Side-chain changes in a minibinder against ClpS

The target is the ATP-dependent Clp protease adapter protein ClpS of Neisseria meningitidis serogroup A / serotype 4A.

Target sequence: MNHPNTDHQSDTLLSDINTQPPKRYGVFLLNDDYTTMEFVVEILTEVFMLAQEQAVAVMLLVHHEGKGLCGTYTRDIAQTKQHQVMERAKTEGHPLKCIVEEV

Starting binder sequence: MKADQAGRILLLIVKSRPKIPKADKEEGIRLLEKLIKAQEESPEKAEAAKQEVLEFARNMAKKLPSAKEVFKMIEEIIKEN

Here is the predicted structure of the unmutated complex.
């Protein structure tokens, strides 16, 4: 069993008392005046694995409300998604911002 | 955007938007599913269902100021189809 903070191989007592579901984090895209709608849909389909119609729905929420939820994940996965979006946006020259918030 | 596609996208928008009260989200889903079905039946049934969605969107825009823009978007997309 995983023991991220200790050298003890058998520190299962901590894992045994942790019966709470893992905390959930939402990954959001923020609207801006320069990122194209096409790029937002591309991010949603390729990084977040949304079907095309769902990607269009989230893109419209981003455009019209300023912020759209792309998916809900554990903390490490949400941060990985955020990094993937930010790196892709940087590489393709878009100012798109991606944030992670506990939900 | 075709009328049936628009209905499916609007359904996904309502399902995907956080912080809509559960009862209001369920009503929006019901009305949009009714519209999608009515579009397969007749233009007259589709128009009646469309008016129900428009009224719901207008009421929700007043009730939930934080969601006003999404319900205005729903109105606009419905009116275009």
């Amino acid at each position: 069993m995983n023991h991220p903070n200790t050298d003890h191989q058998s520190d299962t007592l901590l894992s045994d008392i942790n019966t709470q579901p893992p905390k959930r984090y939402g990954v959001f895209l923020l609207n801006d005046d320069y990122t194209t709608m096409e790029f937002v849909v591309e991010i949603l389909t390729e990084v977040f694995m949304l079907a095309q119609e769902q990607a269009v729905a989230v893109m419209l929420l981003v455009h019209h409300e300023g912020k759209g939820l792309c998916g809900t994940y554990t903390r490490d996965i949400a941060q990985t998604k955020q990094h993937q979006v930010m790196e892709r946006a940087k590489t393709e020259g878009h100012p798109l911002k991606c944030i992670v918030e506990e939900v | 955007m075709k009328a049936d596609q628009a209905g499916r996208i609007l359904l996904l928008i309502v399902k995907s938007r956080p912080k809509i009260p559960k009862a209001d989200k369920e009503e929006g889903i019901r009305l949009l599913e009714k519209l999608i079905k009515a579009q397969e039946e007749s233009p007259e049934k589709a128009e009646a269902a469309k008016q129900e969605v428009l009224e719901f969107a207008r009421n929700m825009a007043k009730k939930l100021p934080s969601a006003k823009e999404v319900f205005k978007m729903i109105e606009e997309i419905i009116k275009e189809n």

All structures and outcomes described here are computed predictions, untested by experiment.

The first mutant applies p.Pro18Ile to the starting design, the initial reference against which changes are judged. Binder Pro18 lies in a loop and only grazes target Leu69. The change is predicted to destabilize the complex greatly. The mutant cannot be placed reliably on the target, a result that so slight a contact does not explain.

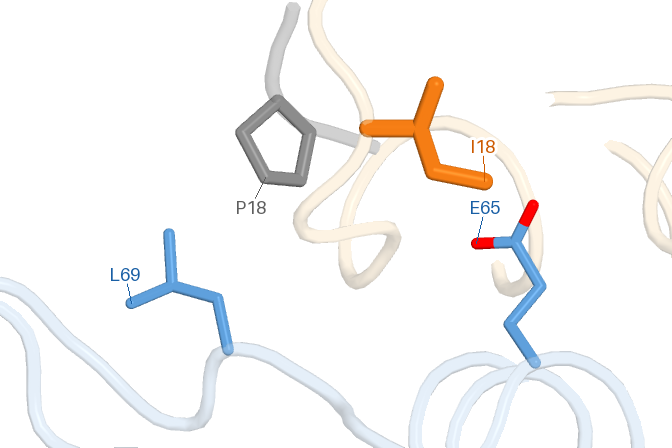
Binder p.Pro18Ile, overlaid on the reference pose near target Glu65 and Leu69, with the old side chain gray, the new one orange and target residues blue. Throughout, dashed lines are the polar contacts of just the one model drawn; a bond that most other predictions lack is treated as absent in the text.

In helix 1, p.Arg8Asn replaces an arginine that lies against target Glu53 and forms a salt bridge with it. The predicted loss is large, and no dependable binding mode emerges. Asparagine is short and neutral, so it probably supplies neither the reach nor the charge that this glutamate favors.

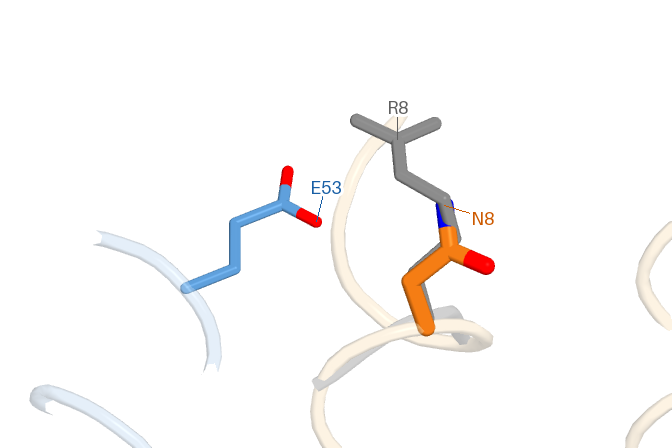
Binder p.Arg8Asn, overlaid on the reference pose beside target Glu53.

The change p.Arg17Ser shortens a loop residue that contacts target Leu61 and forms a salt bridge with target Glu65. It is predicted to improve binding greatly, and this mutant becomes the reference. Ser17 hydrogen-bonds to Glu65, and binder Lys19 now rests against the same glutamate. A small polar residue may let the loop settle around Glu65 more closely than a bulky arginine allows, outweighing the lost salt bridge.

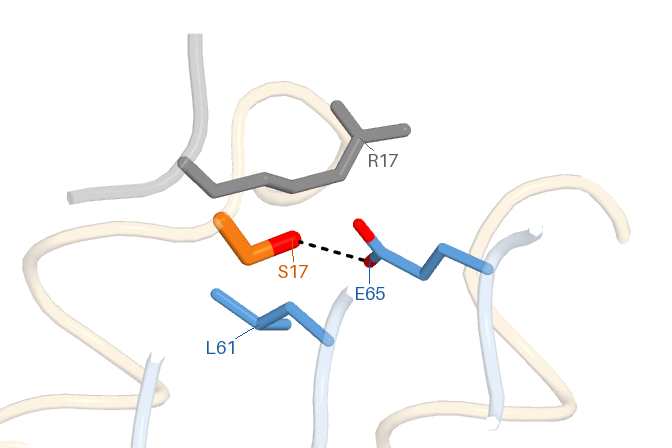
Binder p.Arg17Ser with target Leu61 and Glu65.

With Ser17 carried forward, p.Leu12Met alters a helix 1 residue that sits against target Glu53 and Gln54. A large predicted loss follows. Methionine touches the same residues, so the contacts alone do not account for it. One possibility is that branched leucine fits this surface better and gives up less freedom on binding than flexible methionine.

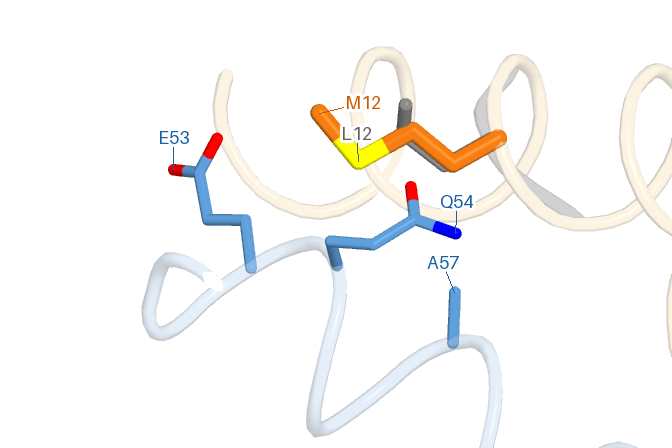
Binder p.Leu12Met with target Glu53, Gln54 and Ala57.

Near the start of the same helix, p.Gln5Met replaces a glutamine in marginal contact with target Glu53. Binding is predicted to be severely impaired, and the binder's placement becomes uncertain. The original contact offers little explanation, although a position beside an acidic residue may prefer a polar side chain.

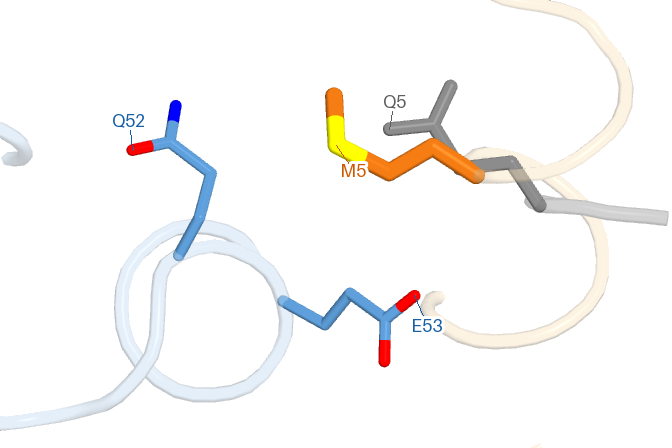
Binder p.Gln5Met with target Gln52 and Glu53.

The change p.Ile13Leu exchanges one isomer for another where helix 1 meets target Ala57 and Leu60. It is predicted to destabilize the complex strongly, leaving no trustworthy pose. Both side chains are hydrophobic and of equal size, which suggests that this nonpolar patch is sensitive to where the side chain branches.

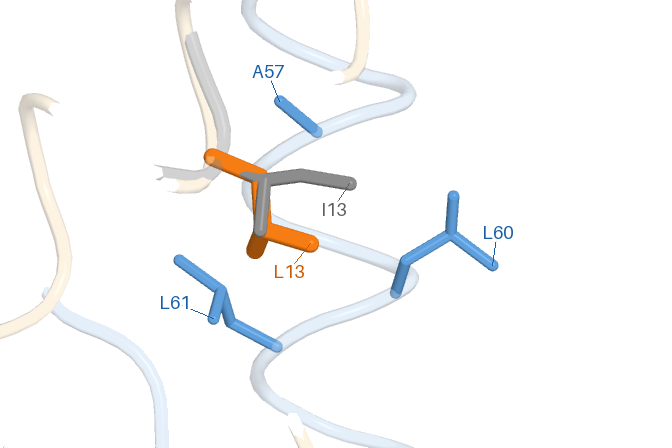
Binder p.Ile13Leu, overlaid on the reference pose near target Ala57, Leu60 and Leu61.

In helix 4, p.Val70Lys puts a positive charge in place of a valine that leans on target Glu65. The result is a large predicted loss, with no well-defined arrangement of the two proteins. Lysine could in principle pair with the glutamate, but a long, charged side chain may be hard to accommodate where a compact, nonpolar one sits.

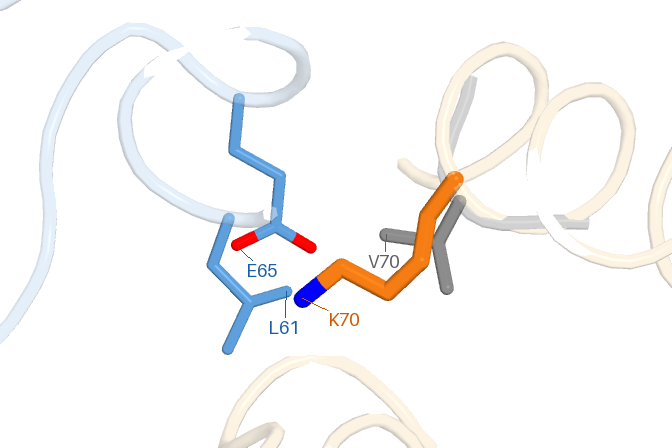
Binder p.Val70Lys, overlaid on the reference pose near target Leu61 and Glu65.

One helical turn further on, p.Met73Glu replaces a methionine that lies across target Leu60 and His64. This is predicted to impair binding severely, and the mutant finds no reliable position. The likely cost is twofold: hydrophobic contact is lost, and a carboxylate would have to shed water to sit beside a leucine.

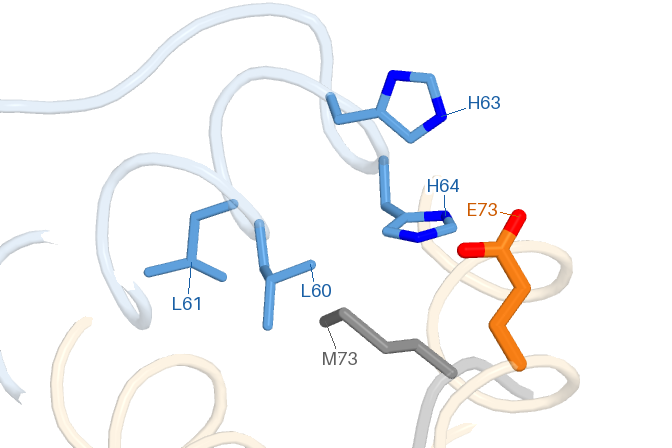
Binder p.Met73Glu, overlaid on the reference pose near target Leu60, Leu61, His63 and His64.

The change p.Arg8Met returns to the helix 1 arginine that pairs with target Glu53. The complex is predicted to be far less stable, and its geometry is unresolved. Methionine retains much of arginine's length but none of its charge. Taken with the asparagine mutant, this points to the salt bridge as the important contribution.

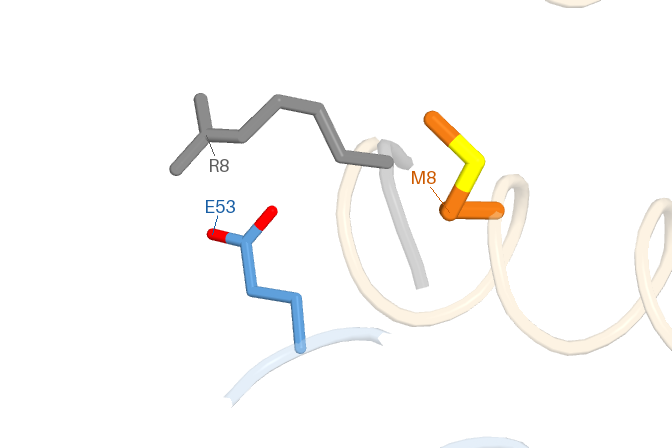
Binder p.Arg8Met, overlaid on the reference pose beside target Glu53.

The loop change p.Pro18Ile is next made in the Ser17 background, where the proline lightly touches target Glu65. Here it brings a large predicted gain, and the double mutant becomes the reference. Ile18 contacts target Lys67, and binder residues 18 and 19 both form backbone hydrogen bonds to Glu65. Removing proline frees a backbone NH and relaxes the chain, which probably helps the loop wrap the glutamate. Since the same change is a large predicted loss alongside Arg17, its benefit depends on the neighboring residue, perhaps because serine leaves the loop room to approach.

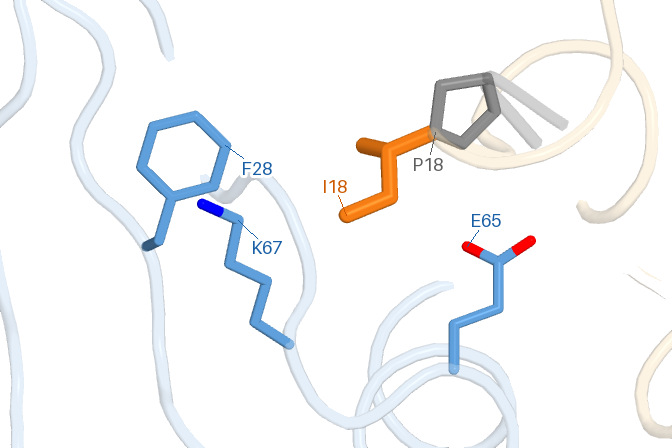
Binder p.Pro18Ile with target Phe28, Glu65 and Lys67.

In this reference, the helix 4 valine replaced by p.Val70Glu only brushes target Leu61 and Glu65. The change is predicted to destabilize the complex greatly. The binder adopts a different pose, with Glu70 against target Ala57 and Leu60. Charge appears poorly tolerated at this position, and repulsion from Glu65 may further disfavor the earlier arrangement.

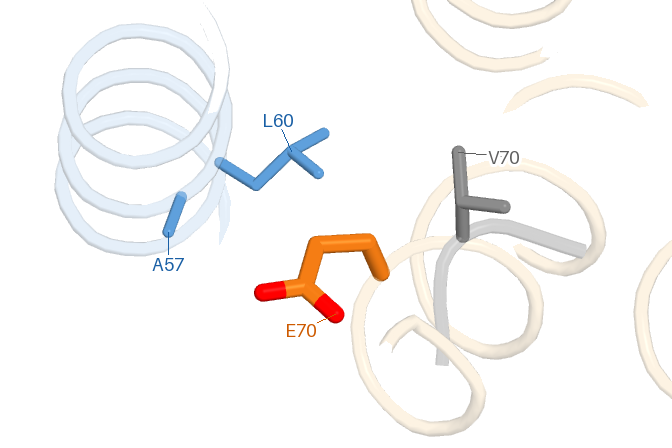
Binder p.Val70Glu near target Ala57 and Leu60, with the reference binder overlaid on the mutant's pose.

The change p.Lys19Arg alters a loop residue that rests on target Glu65 and makes a backbone hydrogen bond to it. Predicted binding is essentially unchanged, so the reference keeps Lys19. Arginine preserves both interactions and adds a hydrogen bond to the backbone of Glu65. What the two long, basic residues share seems to matter more than the extra bond.

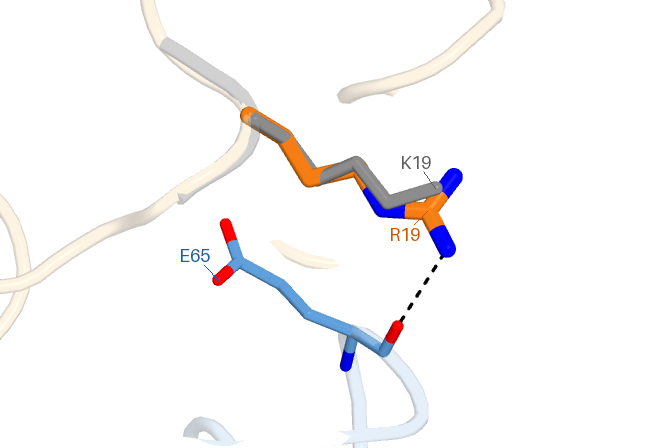
Binder p.Lys19Arg with target Glu65.

With p.Val70Ala, the helix 4 valine at the fringe of target Leu61 and Glu65 is trimmed to a methyl group. The predicted loss is again large, and no convincing pose remains. Charge therefore cannot be the whole explanation at this position. Valine's faint contacts do not explain its importance, but its nonpolar bulk may support the binder's own packing next to the interface.

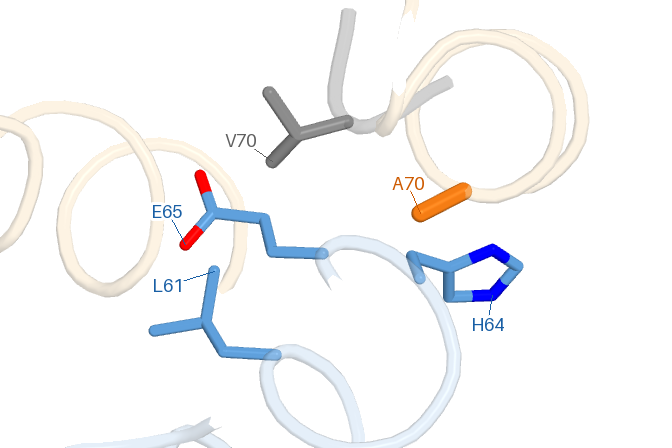
Binder p.Val70Ala, overlaid on the reference pose near target Leu61, His64 and Glu65.

The adjacent change p.Glu69Asp shortens an acidic helix 4 residue that just reaches target His64. It is predicted to be about neutral and is not carried forward. Aspartate makes the same glancing contact, consistent with a peripheral site where side-chain length matters little.

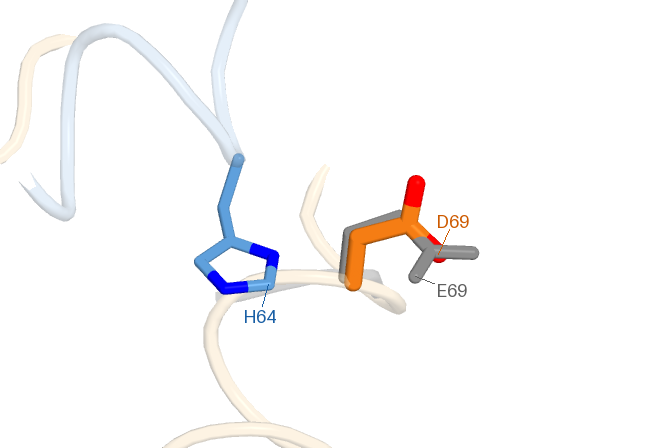
Binder p.Glu69Asp with target His64.

In the loop, p.Ser17Ala removes the hydroxyl from the serine that hydrogen-bonds to target Glu65. This is predicted to impair binding greatly, and the binder can no longer be positioned with confidence. Small size alone thus seems insufficient, and the hydroxyl probably helps anchor the loop on the glutamate.

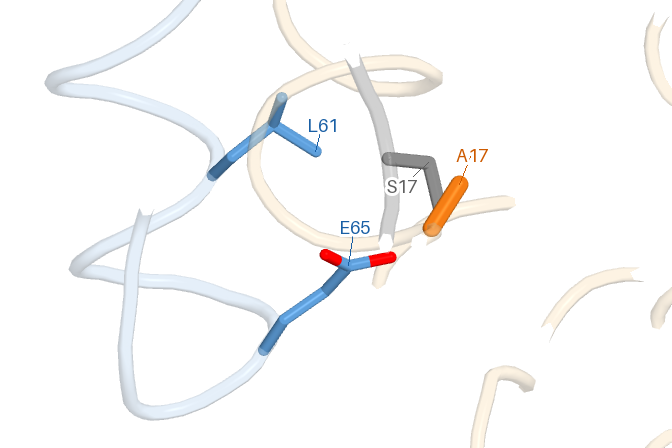
Binder p.Ser17Ala, overlaid on the reference pose near target Leu61 and Glu65.

The change p.Gln5Arg introduces a positive charge at the helix 1 position that skims target Glu53. The predicted stability of the complex stays about the same, and Gln5 is retained. Arg5 lies against Glu53 and forms a salt bridge with it. This may add little because binder Arg8 already pairs with that glutamate, although arginine, unlike methionine, keeps the position polar.

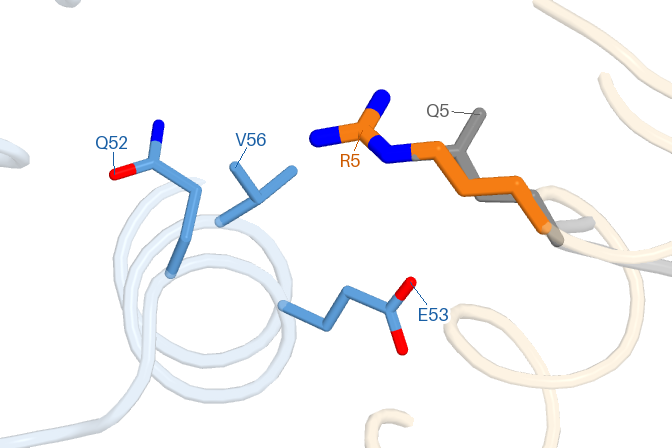
Binder p.Gln5Arg with target Gln52, Glu53 and Val56.

The change p.Leu12Thr places a smaller, polar residue where helix 1 covers target Glu53 and Gln54. It gives a clear predicted loss, though a milder one than methionine. Thr12 contacts target Gln54 and Ala57, while binder Gln5 and Ile18 gain packing against target Glu53 and Glu65, respectively. However, binder Ile13 loses its contact with target Leu61, and binder Ser16 its hydrogen bond to Gln54. Leucine's shape may therefore help seat the whole helix.

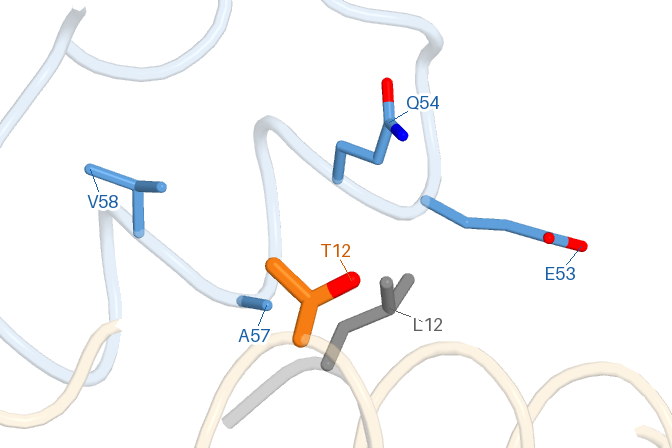
Binder p.Leu12Thr with target Glu53, Gln54, Ala57 and Val58.

The best design overall combines p.Arg17Ser and p.Pro18Ile. It has a confidently modelled interface and is predicted to bind far better than the starting design.

Final binder sequence: MKADQAGRILLLIVKSSIKIPKADKEEGIRLLEKLIKAQEESPEKAEAAKQEVLEFARNMAKKLPSAKEVFKMIEEIIKEN

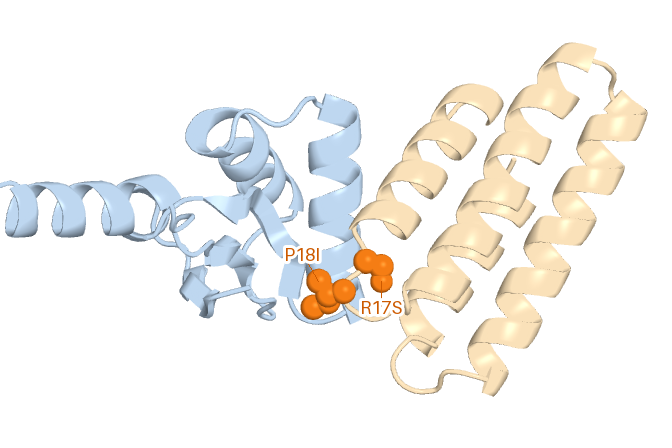
The whole final complex, with the target pale blue, the binder pale orange and the changed side chains, Ser17 and Ile18, as orange spheres.

The predictions favor a binder that engages two glutamates of ClpS in different ways and covers the nonpolar surface between them. Target Glu53 calls for a positive partner, supplied by binder Arg8. Target Glu65 is best served by hydrogen bonds from the binder loop: a small hydroxyl-bearing residue at position 17 and backbone bonds at positions 18 and 19. Isoleucine at 18 also reaches target Lys67 and is favored beside Ser17 but not Arg17, while either lysine or arginine serves at 19.

Elsewhere, the predictions favor specific hydrophobic shapes, with binder Leu12 on target Glu53 and Gln54, binder Ile13 on target Ala57 and Leu61, and binder Met73 on target Leu60 and His64. Binder Val70 is preferred despite its slight contact. Binder Ile9 touches Glu53 and binder Ser16 hydrogen-bonds to Gln54, but neither is varied here. The changes to avoid, on these predictions, are removing the charge at binder position 8 or the hydroxyl at 17, reshaping 12 or 13 even conservatively, shrinking or charging 70, and placing glutamate at 73 or methionine at 5.